Designing a minibinder for a Mycobacteriales methyltransferase

A methionine sits in a loop of the target, with several aromatic side chains of a helical minibinder gathered around it. The target is an S-adenosyl-L-methionine-dependent methyltransferase from Mycobacteriales, and the 93-residue binder meets it with two helices. Every structure here is a computed model, and every outcome is a prediction drawn from those models, not a measurement.

Target sequence: MLVGVTTWNLDQHDGTLTLLTGVTGRAARMGHRLTIAMDSWRISVTGDGDTPTSARLIVDVDSLRVLSGTGGLTPLTGPEKTLIRGNALKTLSAKRFPTIEFDAQTITATDTGYRLAGPLTLHGVTRDIEVPVEVTDGRLSARATVSHKDFGIRPYSMAMGSMKVADEVVIEFSAALPAH

Starting binder: MSEFFDRFEEVLAKIERLRALLTPAELDEVYAVFFAYVAEGDEAYGYLKEIVAGNDTGEMRALYAAGYVNYDAAYHKLKRLLERLLREKAAEQ

This is the structural model for those sequences.
């Protein structure tokens, strides 16, 4: 009997998962800094009563959608967003690695929420990360930074390296807590 | 190899001088010509890097020579455009 075991499930209908990419290099202001949505993801959280003990996030890489971009000489167009999505999927080797998975094996309470720790598997590479999660007024929010190089991903580059996608990608997550 | 970077810095500086002065149509033209120049440069520079890294074959030299012709043409097209716009905007003062 699993008395006291609680499970929460969240997906893309409960919140948002976005990636913020930067541009580096001598001509960085000619490139676009992107906001990218991951439109298909799911989280399962296991807990002891109201206390979460583990969580698992699975993100479908093909659900990547370019929302907007800032910078550059001209505004980001719809056709450009489509091209950028295709390049991003190739960069992530989406056919070989169709999911990104984070398995929070340790959840530690903090003053304002939780700290999740465990392996992130991205681009076929697994590395342990820690993710602080804030809980405010029934909402979860998290912000983490992921390095292309740490996962064997070559950032997209042009202009002989004078315009490159920045190595660090900011991950922003926000979701409403479900009523069990 | 320094030629590619020197030319790139030259054109970037001219574009920065022009950004606030150009009409939307002029900015679209500059953007298109600039990124065509970048694409040709990345191709030619890529062949040169292969030669420098030890892949110095007749086939690679032929690719570089052809790529450089296209790159050089794209550079001069962009340079002429930027210099014309700089003159026109100076005359409007």

That methionine is target M160. Nearby, the target offers more nonpolar side chains, including M30, L73, M158 and M163, and the charged R26, R29 and E80. Each variant is built from and compared with the reference, the best design so far, which at first is the starting binder. All edits are in the binder.

1. E9->Y + L12->I changes helix 1, where E9 forms a salt bridge with target R26 and L12 rests against target A27 and M30. The pair is predicted to be harmless, with no gain, and is not kept. Y9 still lies against R26, and I12 holds on to M30 but loses A27. Packing against the arginine may make up for the lost charge pair.

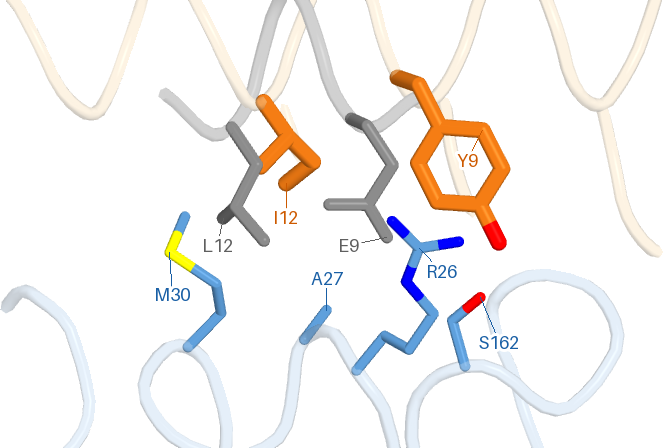
E9->Y and L12->I, with old side chains in gray, new ones in orange, and target R26, A27, M30 and S162 in blue. In every panel, a dashed line is a polar contact in that particular model; the text goes by what most predictions agree on, which may be fewer bonds.

2. F35->A + D42->V moves to helix 2. F35 touches target M158 and M163, while D42 sits against target M158 and A159 and hydrogen bonds to the backbone of A159 and M160. Predicted binding is far weaker, and the model cannot place the binder reliably. Alanine offers little packing surface and valine's side chain cannot hydrogen bond, so either edit could be responsible.

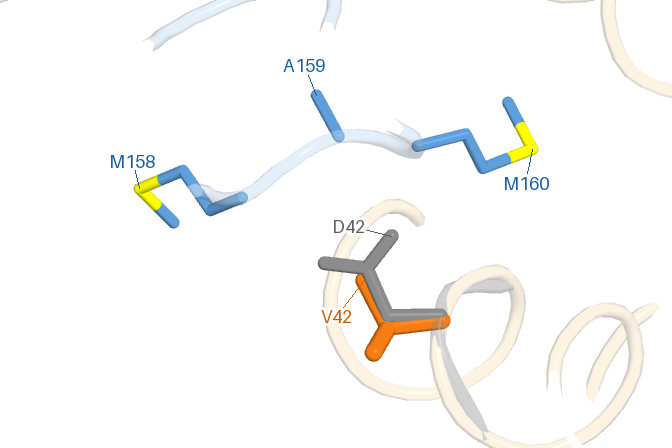
D42->V beside target M158, A159 and M160, with the variant overlaid on the reference pose.

3. F5->W + I15->W enlarges two helix 1 residues: F5, which touches target M160, and I15, which meets target M30 and L73. By the model, this variant is less likely to bind. Its position on the target is uncertain. One or both indole rings may be too bulky for the space available.

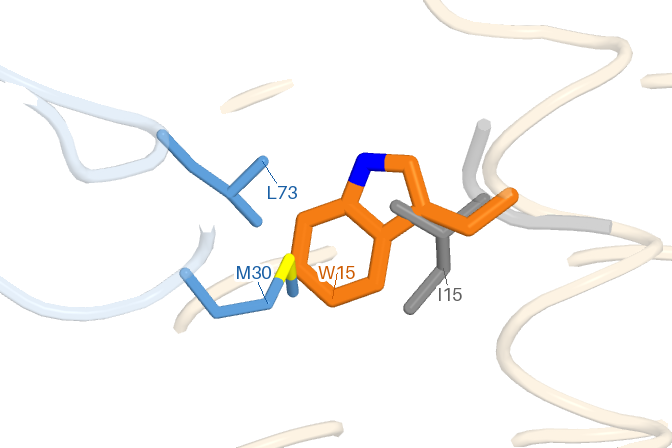
I15->W near target M30 and L73, overlaid on the reference pose.

4. D28->P + F34->R replaces an aspartate that only grazes target T74 and a phenylalanine lying against target M30 and M163. The variant is inferior by the score, with no dependable docking arrangement. Proline may disturb helix 2, and arginine would bring a charge among nonpolar methionines.

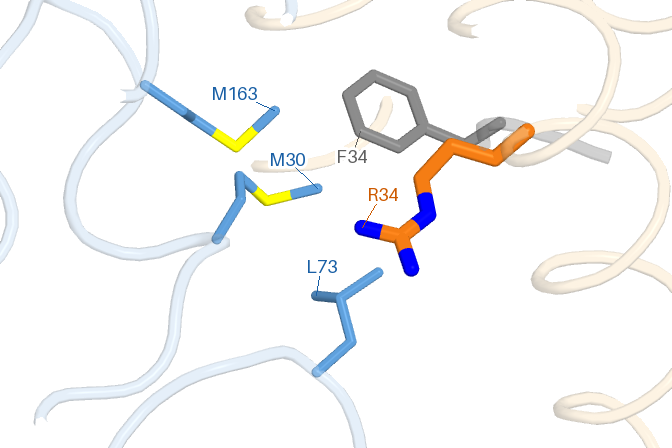
F34->R with target M30, L73 and M163, overlaid on the reference pose.

5. L27->T + D42->G alters a leucine at the fringe of target L73 and T74, along with the aspartate that bonds to the target's M160 loop. The edits are predicted to be very harmful, and the modelled complex is unreliable. Glycine has no side chain to accept hydrogen bonds and tends to loosen helices, making it the likelier cause.

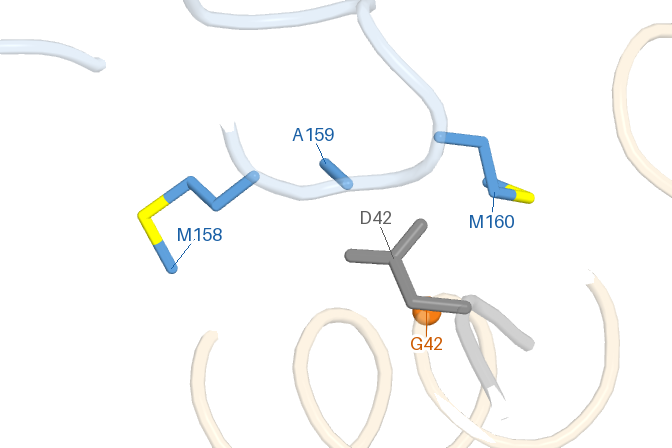
D42->G next to target M158, A159 and M160.

6. F35->W + V38->W adds bulk where F35 meets target M158 and M163 and V38 meets target A159. Predicted binding is much weaker, and no trustworthy placement emerges. Tryptophans on neighboring turns could hold helix 2 away from the target loop.

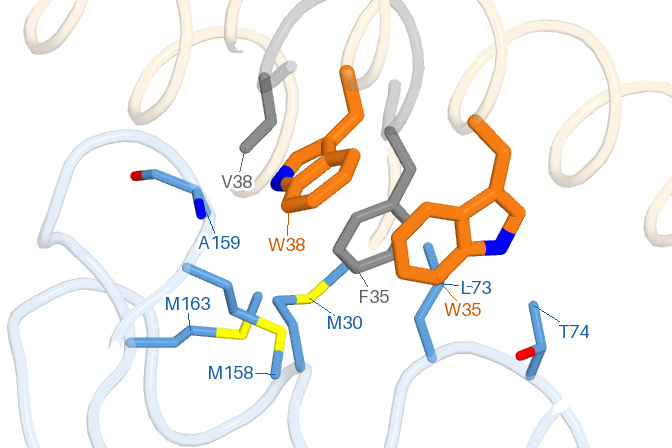
F35->W and V38->W among target M30, L73, T74, M158, A159 and M163.

7. L27->F + F35->M puts a ring at the edge of target L73 and T74 and removes the one touching target M158 and M163. By the score, the result is inferior. The model leaves the new contacts unresolved. Flexible methionine may fill the space less well than F35, though that edit is not tested alone.

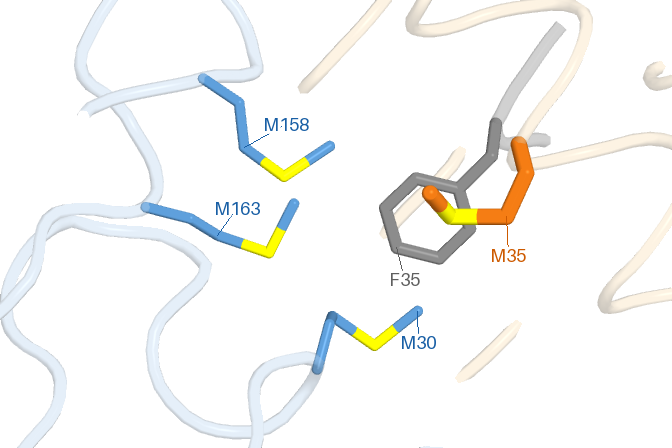
F35->M with target M30, M158 and M163.

8. Y31->F + D42->M takes the hydroxyl off a ring resting on target L73 and T74, and replaces the carboxylate bonded to target A159 and M160. The model makes this variant far less likely to bind and finds no convincing fit. Methionine is a poor hydrogen bond acceptor, so suspicion again falls on the loss of D42.

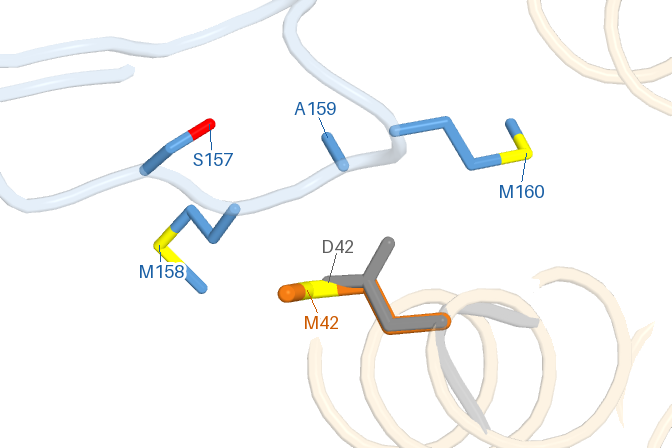
D42->M by target S157, M158, A159 and M160, overlaid on the reference pose.

9. F8->L + D28->R shrinks a residue touching target A27, A159, M160 and S162, and reverses a charge at the edge of target T74. Predicted binding is far stronger, and this variant becomes the reference. L8 touches only M160, and R28 still just brushes T74. Elsewhere, binder R19 now lies against target R29 and hydrogen bonds to its backbone, and binder V30 reaches target L73. The smaller leucine may let the helices settle better, but the charge change could also contribute.

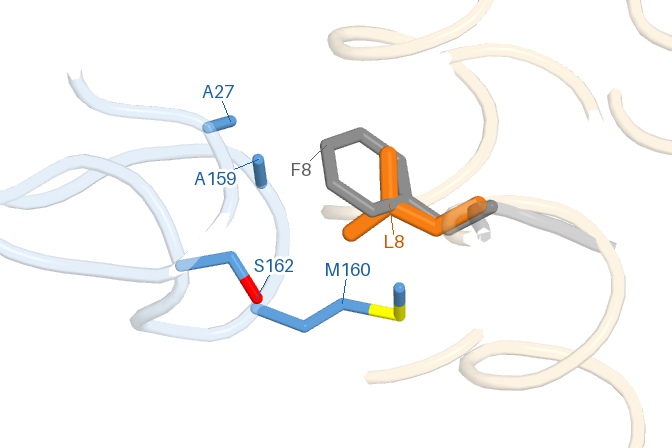
F8->L with target A27, A159, M160 and S162.

10. R28->Q + D42->P edits the new reference at the arginine skimming target T74 and the aspartate bonded to target A159 and M160. The variant is far inferior by the score. Q28 remains peripheral, while P42 touches A159 and M160 without hydrogen bonding, and binder V38 loses target M158. The missing bonds probably matter, perhaps along with a proline distortion of the helix.

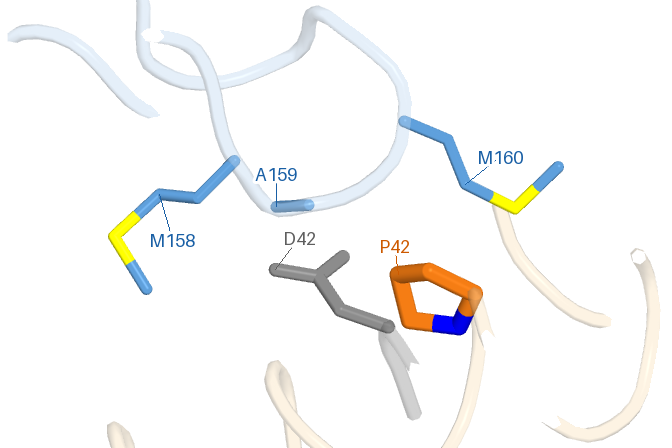
D42->P against target M158, A159 and M160.

11. F5->I + L12->I replaces the ring on target M160 and a leucine that, in this reference, touches target R26 and A27. Together they are predicted to be harmful. I5 shifts to R26, I12 meets target A27 and M30, and binder L8 also loses M160. Since L12->I is tolerated in variant 1, albeit in another background, thinner coverage of M160 is the more plausible cause.

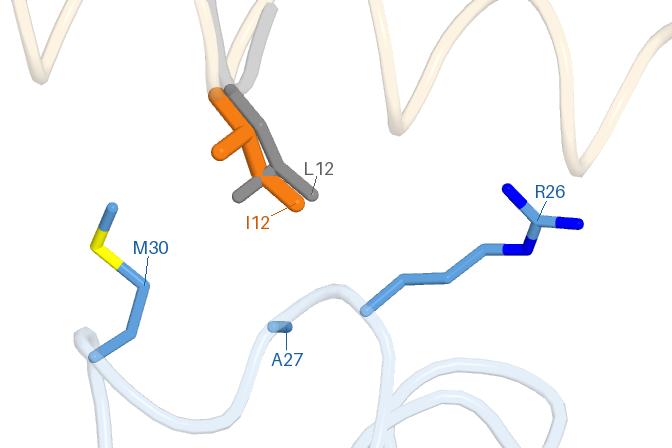
L12->I near target R26, A27 and M30.

12. Y31->K + F34->Y changes a tyrosine that now touches target L73 and hydrogen bonds to target E80, plus the ring on target M30. Predicted binding is about the same, so the reference stays. K31 lies along target L73 and T74, hydrogen bonds to T74 and forms a salt bridge with E80. Y34 keeps M30, but binder V30 loses L73. The new polar contacts may simply balance what is given up.

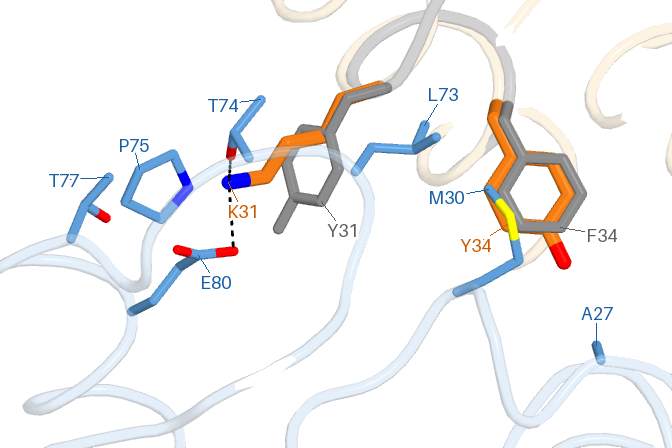
Y31->K and F34->Y with target A27, M30, L73, T74, P75, T77 and E80.

13. E16->Q + Y31->M neutralizes the glutamate paired with target R29 and replaces the tyrosine contacting target L73 and E80. This variant is less likely to bind, by the model. Q16 hydrogen bonds to R29 without a salt bridge, and M31 touches target M30, L73 and T74 but leaves E80 unpartnered. Binder R19 also loses its bonds to the backbone of target R29 and G72. Added nonpolar contact apparently cannot repay these polar losses.

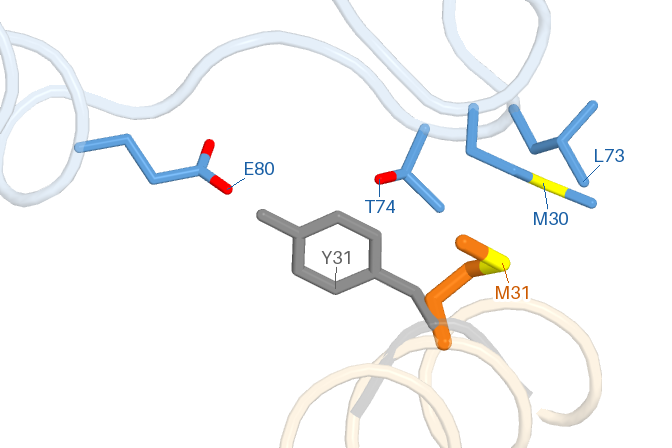
Y31->M beside target M30, L73, T74 and E80.

14. L27->F + Y31->K swaps two residues touching target L73, the second also bonded to target E80. The score puts it level with the reference, and neither edit is carried forward. F27 stays on L73, K31 again bonds to target T74 and E80, and binder V30 again loses L73. Tolerance of F27 here suggests that F35->M is the costlier edit in variant 7.

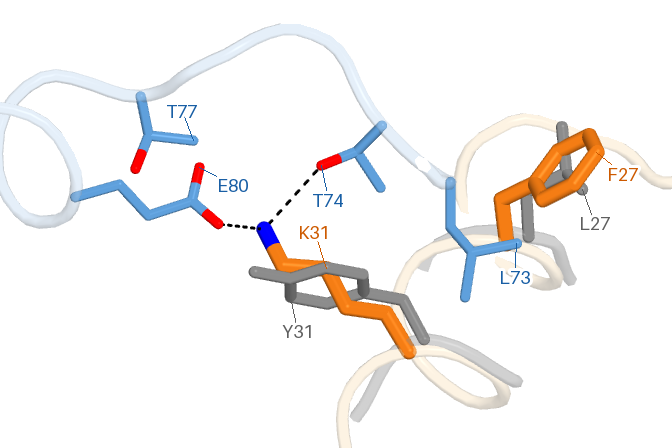
L27->F and Y31->K with target L73, T74, T77 and E80.

15. D42->W + Y45->W replaces the aspartate bonded to the target loop's backbone and the tyrosine resting on target M160. Predicted binding is far weaker, and the binder's placement is too uncertain to read contacts from. Tryptophan cannot accept hydrogen bonds as a carboxylate does, and the two large rings may crowd the loop.

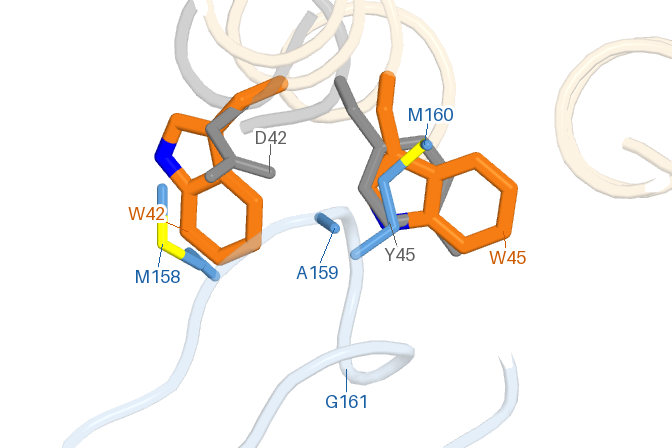
D42->W and Y45->W around target M158, A159, M160 and G161.

16. L27->M + Y45->M introduces methionines where L27 touches target L73 and Y45 touches target M160. The combination is predicted to be very harmful. M27 only skims target L73 and T74, M45 still meets M160, and binder L8 picks up target R26. These modest shifts do not explain so large a drop, though a rigid ring may support M160 better than a flexible chain.

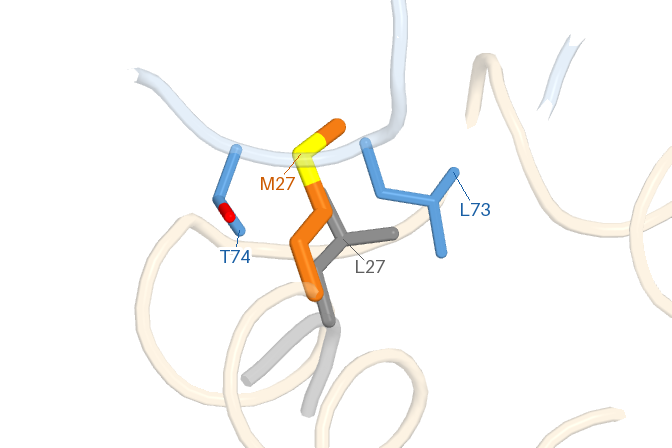
L27->M near target L73 and T74.

17. F5->S + E16->Q changes the ring against target M160 and the salt bridge partner of target R29. By the model, the variant is much less likely to bind. S5 makes no consistent contact, and Q16 hardly reaches R29. Binder L8 loses M160 and binder R19 no longer lies against R29, although binder Y37 gains M160. Helix 1 probably suffers from being loosened in two places at once.

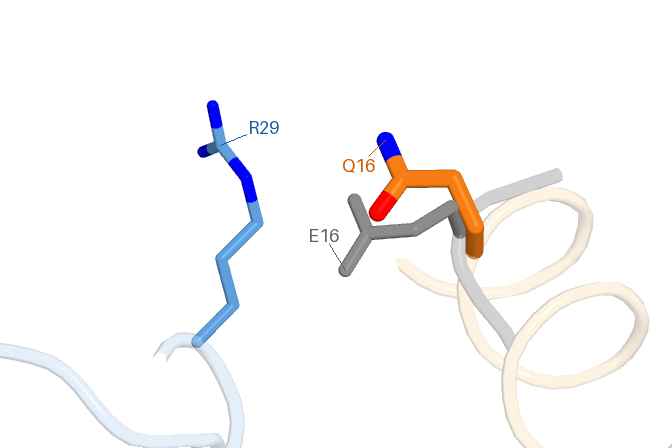
E16->Q beside target R29.

18. L27->K + Y31->H revisits the leucine on target L73 and the tyrosine contacting target L73 and E80. The variant is superior by the score and becomes the reference. K27 keeps the L73 contact, presumably through its hydrocarbon stem, while H31 rests on target T74 and hydrogen bonds to both T74 and E80. K31 reaches the same partners without a gain, so histidine's compact, rigid ring may suit them better, or K27 may supply the benefit.

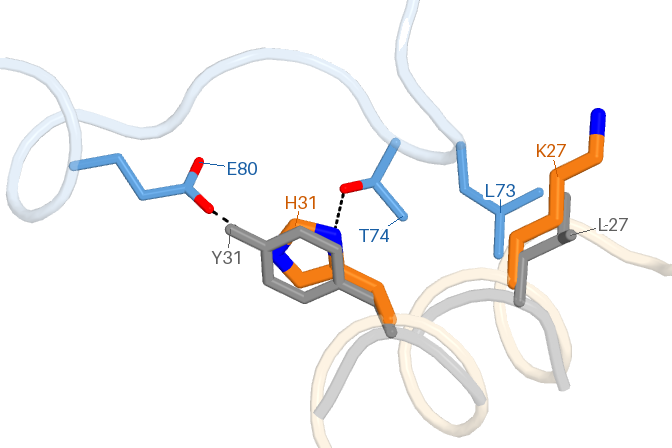
L27->K and Y31->H with target L73, T74 and E80.

The best design overall is variant 18, which carries F8->L + L27->K + D28->R + Y31->H. Its predicted binding is far stronger than that of the start, and its interface is modelled with confidence.

Final binder: MSEFFDRLEEVLAKIERLRALLTPAEKREVHAVFFAYVAEGDEAYGYLKEIVAGNDTGEMRALYAAGYVNYDAAYHKLKRLLERLLREKAAEQ

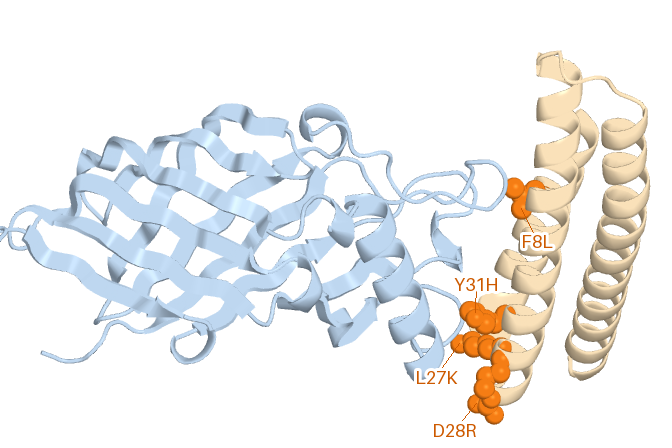
The whole final complex, with the target in pale blue, the binder in pale orange, and side chains that differ from the start as orange spheres.

What does this target want from a binder? The predictions most consistently favor aspartate at binder position 42, where it can accept hydrogen bonds from the backbone of target A159 and M160. Every variant replacing it fares far worse, although each carries a second edit. Around target M160, the favored arrangement is a nonpolar cradle of binder F4, F5, L8 and Y45, apparently best with rings at 5 and 45 and a smaller side chain at 8. Binder I15, F34, F35 and V38 extend that surface over target M30, M158, A159 and M163.

Around this core, the predictions favor polar partners: binder E16 for the charge of target R29, binder R19 for the backbone of target R29 and G72, and a hydrogen bonding side chain at 31 for target T74 and E80. The best combination tried has H31 together with K27 and R28. Binder positions 9 and 12 seem more forgiving.

The predictions argue against crowding the interface with tryptophans, putting proline or glycine in helix 2, placing a charge among the target's methionines, or giving up the rings at binder positions 5, 35 and 45. Because the edits come in pairs, each of these preferences remains an inference.